Target, a Roadblock/LAMTOR2 domain-containing protein from a Thermoplasmatota archaeon: MEAIALTSKNGVPIASYMEREEENESFSTLSATIFGASEVIFSGFEKKNPNLVMGDSDDTVLLIRELGTNAVLSMLGDAEHKEELIDKIDEMVSEIDILQKASEIKEVLKK

Starting binder, a nanobody (VHH): QVQLQESGGGLVQPGGSLRLSCAASGTNVRYAFLGWYRQAPGKERELVASIISNGITNYAESVEGRFTISRDNVKNTLYLQMNSLKPEDTAMYYCRDFILMSWGQGTQVTVSS

The site centred on the target's strand from I14 to Y17, with neighbouring L6, E21 and N24, and a helical stretch from E95 to V108. Numbering runs sequentially along each chain, without an antibody scheme. All structures, gains, losses and ties here are computational estimates rather than measurements. Each design applied swaps to the binder and was compared with the baseline, the best design up to that point.

The first swap was I52V in CDR2, where the isoleucine packed against target I14 and V108. This binder was predicted to stick about as well as the baseline, which stayed in place. Valine reached the same residues, so the extra carbon was probably dispensable.

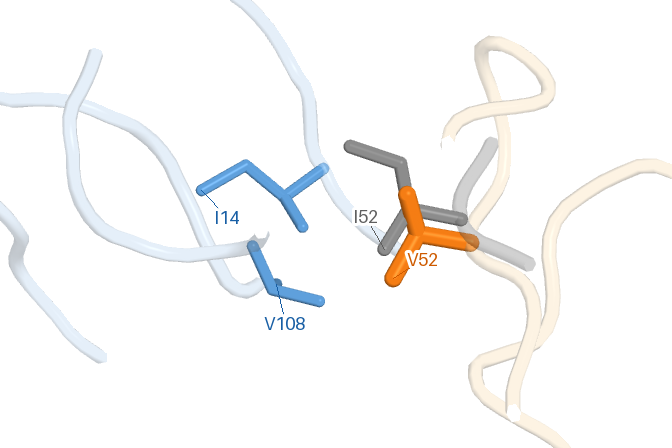
I52V beside target I14 and V108, with the old side chain gray, the new one orange and target residues blue. Each close-up shows one of several predicted models, with close polar atoms joined by dashes; the description keeps to bonds found in a majority of the models.

F98Y added a hydroxyl to a CDR3 ring that rested on target L99. The design underperformed the baseline in the prediction. Tyrosine kept L99 and also reached target I105, but a polar group may have been unwelcome among these hydrocarbon side chains.

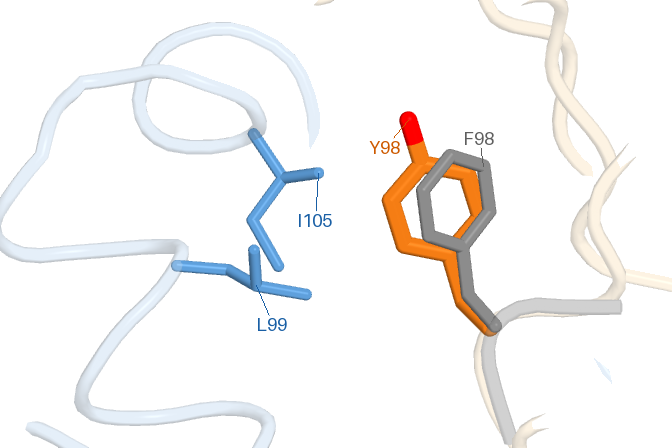
F98Y with target L99 and I105.

N28S and I99R came together. N28 in CDR1 hydrogen-bonded to target E21, while I99 in CDR3 lay against target L6, Y17 and I96. The predicted interface was far worse, with no reliable binding pose. A long, charged arginine in a hydrophobic spot was the likelier cause, though neither swap was tested alone.

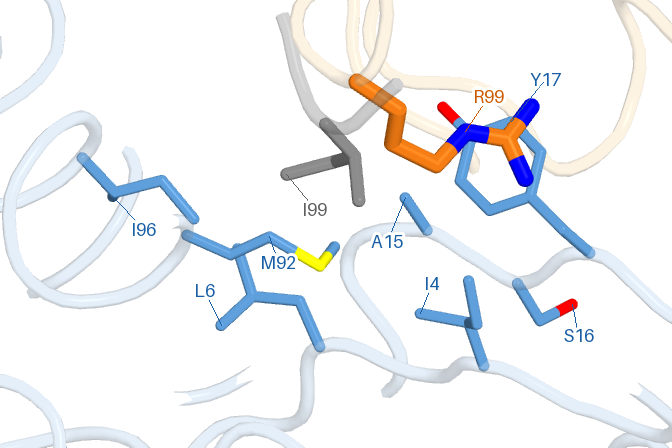
I99R, overlaid on the earlier pose, near target L6, Y17 and I96.

T27I and M101N changed a CDR1 threonine touching target Y17 and a CDR3 methionine lying against target E95. With this pair the modelled interaction was reinforced, and both swaps entered the baseline. I27 stayed on Y17, while N101 only grazed E95. Isoleucine may suit the aromatic ring better, or asparagine the acidic surroundings, but their effects could not be separated.

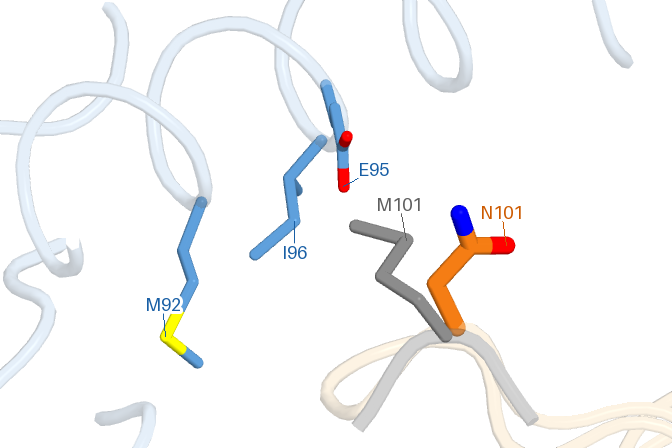
M101N with target M92, E95 and I96.

N28K replaced the asparagine bonded to target E21, and I56S replaced a CDR2 residue that just brushed target K111. This binder was expected to stick better than the baseline, and both swaps were carried forward. K28 formed a salt bridge with E21 and hydrogen-bonded to the backbone of target M18 and E19, while binder Y31 gained a hydrogen bond to E21. S56 remained marginal, so the charge pairing was the more plausible explanation, though it was not isolated.

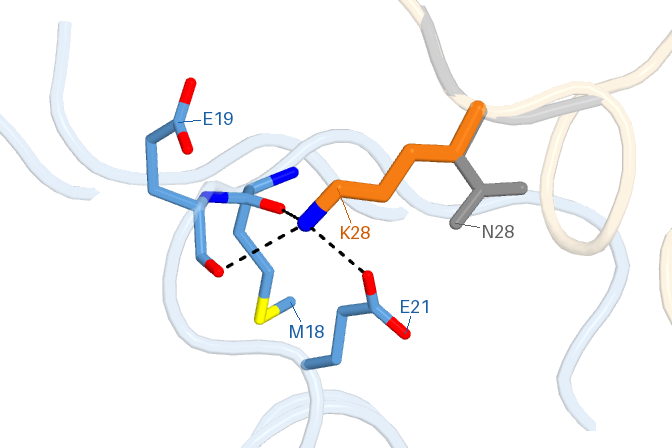
N28K with target M18, E19 and E21.

I27E and S53Y altered the isoleucine on target Y17 and a CDR2 serine whose backbone hydrogen-bonded to that of target I14. The design was predicted to underperform the baseline badly, and no convincing pose emerged. Glutamate put charge against an aromatic ring, and tyrosine may have crowded the closely paired backbones. Either could have been responsible.

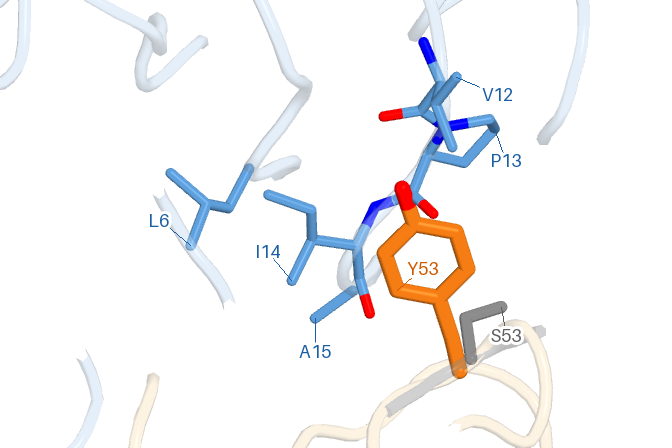
S53Y, overlaid on the earlier pose, near target P13, I14 and A15.

K28R and S53T were milder changes, to the lysine paired with target E21 and the serine at target I14. The computed interface was worse than the baseline's. R28 kept the salt bridge, but the bonds to the target's M18 and E19 backbone went, as did the one from binder Y31 to E21. T53 kept its backbone bond and pressed against target P13, I14 and A15, where its branch may have been a tight fit.

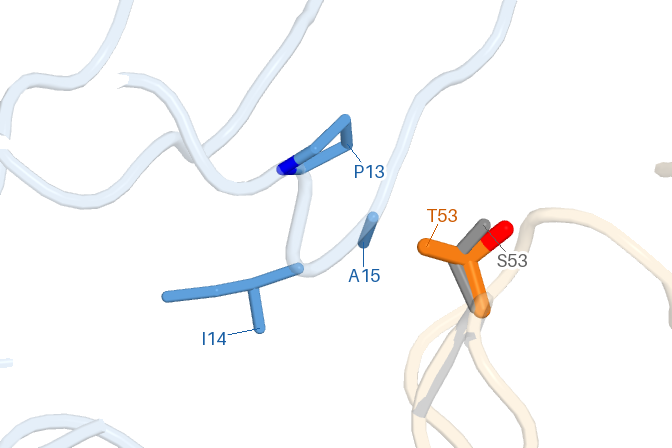
S53T with target P13, I14 and A15.

D97G and I99V both trimmed CDR3. D97 lay against target Y17 and hydrogen-bonded to it, and I99 touched target L6, Y17 and I96. The modelled interaction was severely undermined, leaving no dependable pose. Glycine removed a hydrogen-bonding side chain and may have loosened the loop, but this design alone could not assign the blame.

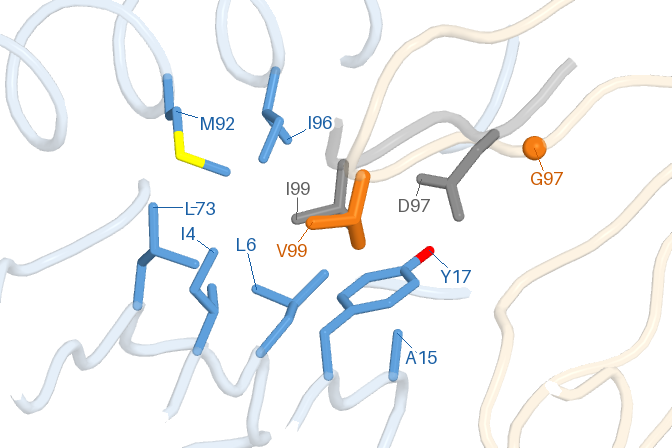
I99V and D97G near target L6, Y17 and I96.

A32Q enlarged a CDR1 alanine sitting against target Y17, and S56E put an acid at the position that skimmed target K111. This binder was predicted to stick far worse, and it could not be placed with confidence. There was possibly no room for glutamine beside the strand, though S56E may have contributed.

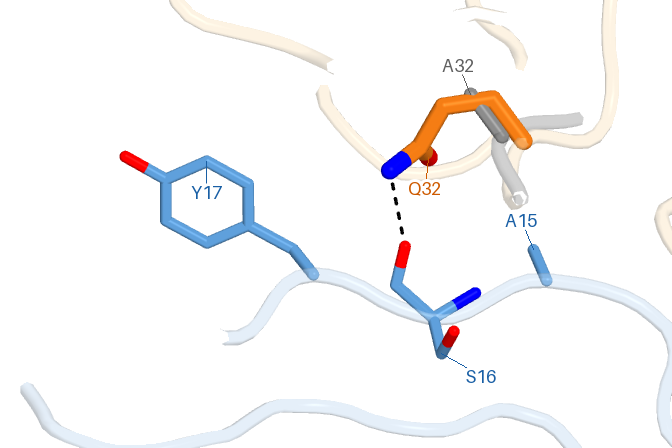
A32Q with target A15, S16 and Y17.

I99V was next made alone, shortening the side chain that met target L6, Y17 and I96. It outperformed the baseline in the prediction and was carried forward. Valine kept L6 and Y17 but gave up I96, and binder K28 lost its bonds to the target backbone. Meanwhile binder F33 gained contact with target L6, and binder F98 with target L99. The smaller residue may have let its aromatic neighbours settle closer. The result also pointed to D97G as the problem in the earlier pair.

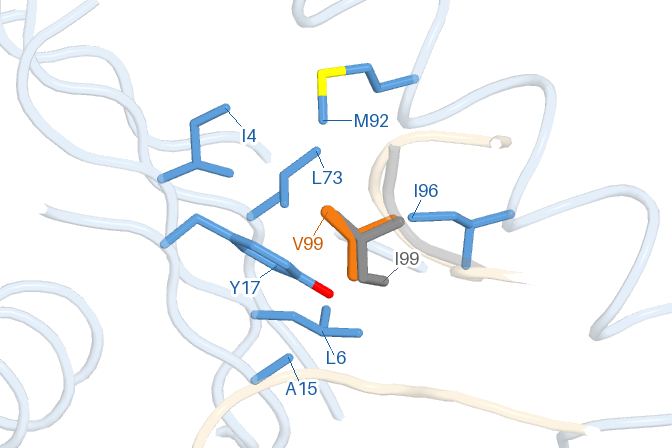
I99V with target L6, Y17 and I96.

K28Y and D97R replaced the lysine bridging to target E21 and the aspartate bonded to target Y17. The predicted interface was worse than the baseline's. Y28 lay on E21 and bonded to the backbone of target E19, while R97 touched Y17 without a hydrogen bond. Binder I27 left Y17, Y31 lost its bond to E21, and F33 shifted from target L6 to A15. Fresh packing along the strand apparently did not repay these losses.

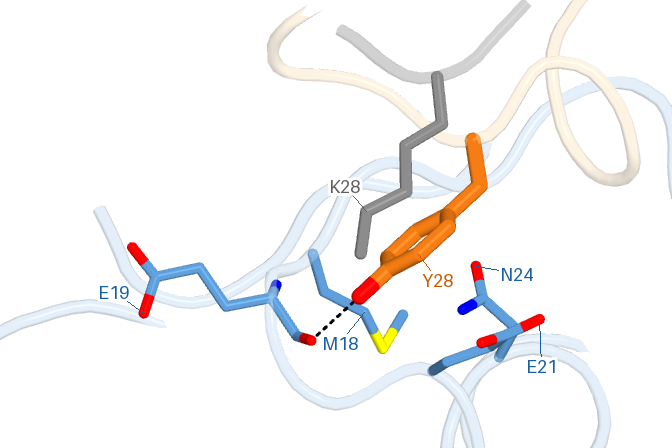
K28Y with target E19, E21 and N24.

K28S and A32S put serines in place of the lysine at target E21 and the alanine on target Y17. The computed interaction was undermined. S32 still touched Y17, but S28 hardly reached E21, and binder Y31 lost its bond there. The missing salt bridge was a likely cause, although the new hydroxyl at 32 may also have mattered.

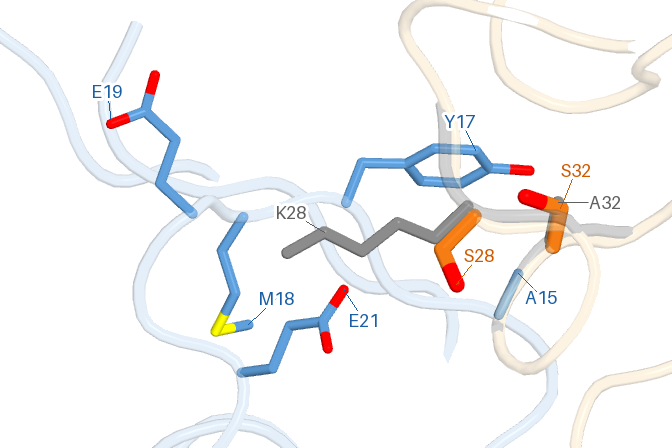
A32S and K28S with target Y17, E19 and E21.

K28R by itself exchanged the lysine paired with target E21 for another basic residue. This binder was expected to stick about as well as the baseline and was not adopted. The salt bridge survived while binder Y31's bond to E21 did not, suggesting that the charge mattered more. It also cast suspicion on S53T in the earlier pair, although the baseline had since changed.

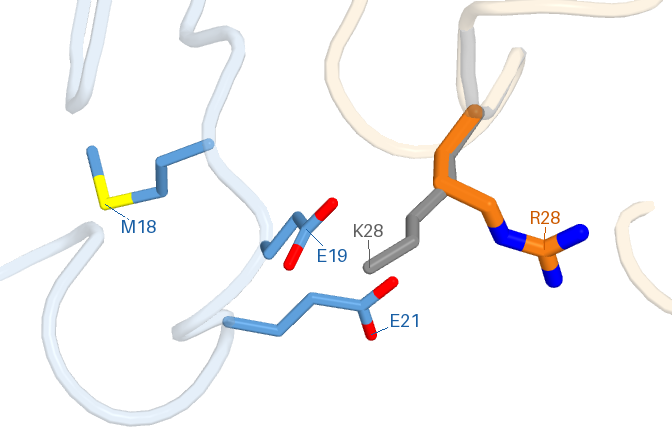
K28R with target M18, E19 and E21.

K28N and V99I restored the starting residues in place of the lysine at target E21 and the valine on target L6 and Y17. The design was predicted to underperform the baseline. N28 offered a hydrogen bond instead of a salt bridge, binder Y31 lost its bond to E21, and I99 regained target I96. This fitted the earlier signs favoring a positive charge at 28 and valine at 99.

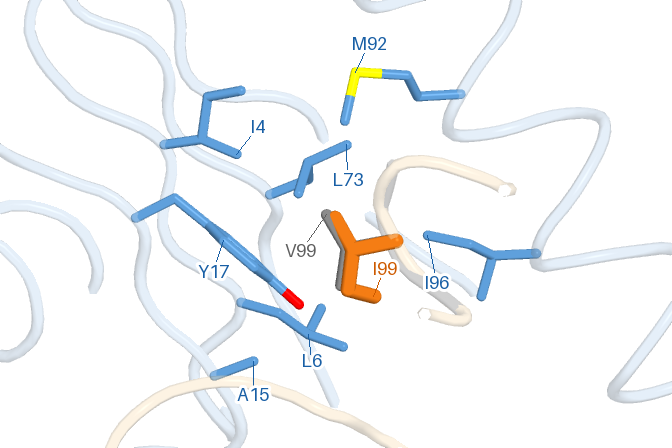
V99I with target L6, Y17 and I96.

F33K changed a CDR1 phenylalanine that packed against target L6, I14, I105 and V108, and whose backbone bonded to target Y17. The predicted interface was far worse, with no trustworthy pose. As a lone swap, it marked this position as critical. Lysine presumably could not fill the space of the ring and brought charge into a hydrophobic patch.

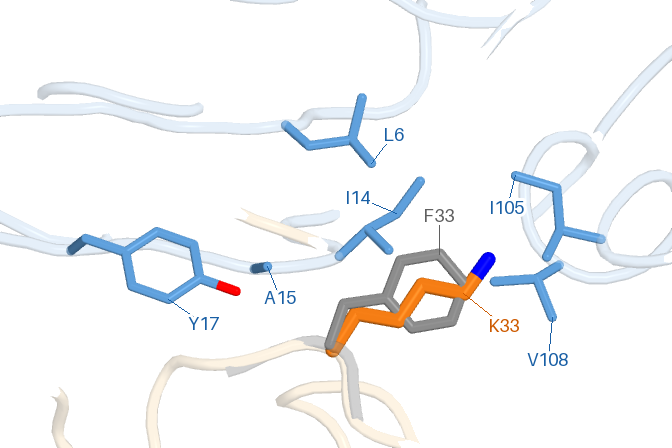
F33K, overlaid on the earlier pose, near target L6, I14, I105 and V108.

S56T and L100I modified the serine at the fringe of target K111 and a CDR3 leucine on target Y17. The modelled interaction was essentially undisturbed, and the baseline was kept. T56 made no lasting contact, I100 stayed on Y17, and binder K28 regained a bond to the backbone of target E19. Both positions seemed to accept conservative changes.

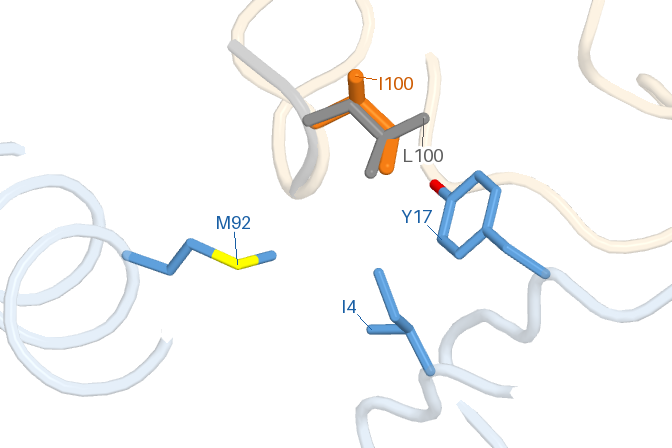
L100I with target I4, Y17 and M92.

I27V shortened the isoleucine on target Y17, and V99L lengthened the valine on target L6 and Y17. This binder was predicted to stick less well than the baseline. V27 had no steady contact, and L99 moved to target I4, A15, S16 and M92. Binder S53 gained packing on target P13 and I14, but binder A32 and the backbone of F33 both let go of Y17. The weakened hold on that tyrosine probably explained the drop.

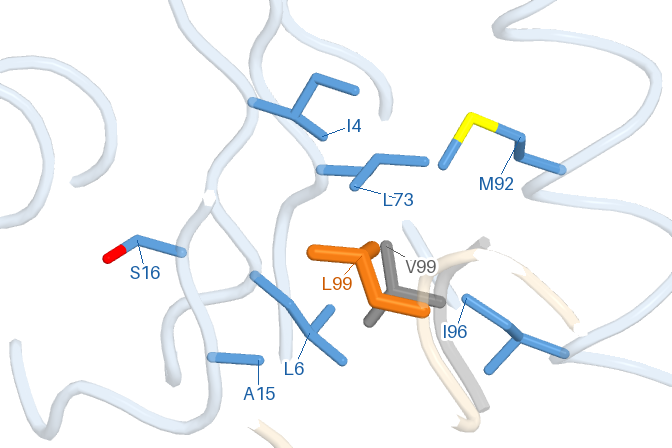
V99L with target I4, A15, S16 and M92.

Y31R and L100E introduced charges in CDR1 and CDR3. Y31 paired backbones with target S16, hydrogen-bonded to target E21 and packed against it and N24, while L100 rested on target Y17. The design fell far short of the baseline in the prediction and had no credible pose. Losing the tyrosine ring or putting an acid against Y17 could each have been the cause.

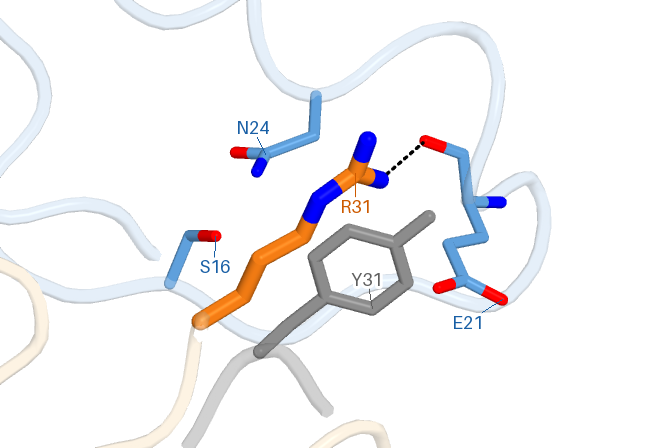
Y31R with target S16, E21 and N24.

The best design carried T27I, N28K, I56S, I99V and M101N. Its modelled interface was confident, and it was predicted to bind far better than the start.

Final sequence: QVQLQESGGGLVQPGGSLRLSCAASGIKVRYAFLGWYRQAPGKERELVASIISNGSTNYAESVEGRFTISRDNVKNTLYLQMNSLKPEDTAMYYCRDFVLNSWGQGTQVTVSS

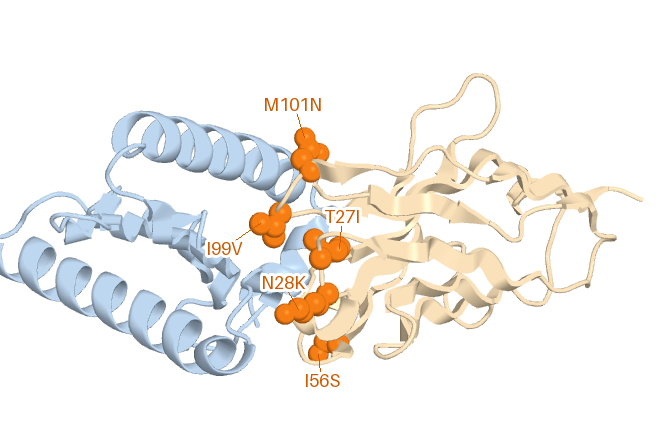
The final complex, with the target pale blue, the binder pale orange and side chains that differ from the start as orange spheres.

The predictions favored a binder that surrounds target Y17, using hydrophobic residues at 27 and 100, alanine at 32, a hydrogen-bonding aspartate at 97 and valine at 99. They favored phenylalanine at 33 for the patch of target L6, I14, I105 and V108, and phenylalanine over tyrosine at 98. Target E21 was best met by lysine or arginine at 28. Binder Y31 and S53 held the target strand through their backbones, while framework Y37 and L47 met target E104 and were never varied.

Conservative changes were tolerated at binder positions 52, 56 and 100. The predictions argued against charge at 33 and, less certainly because those swaps came in pairs, against charge at 27, 31, 99 or 100, larger side chains at 32 or 53, and loss of D97. Extra contact was no guarantee of a predicted gain, as F98Y reached more of the target and fared worse, while V99 reached less than I99 and fared better.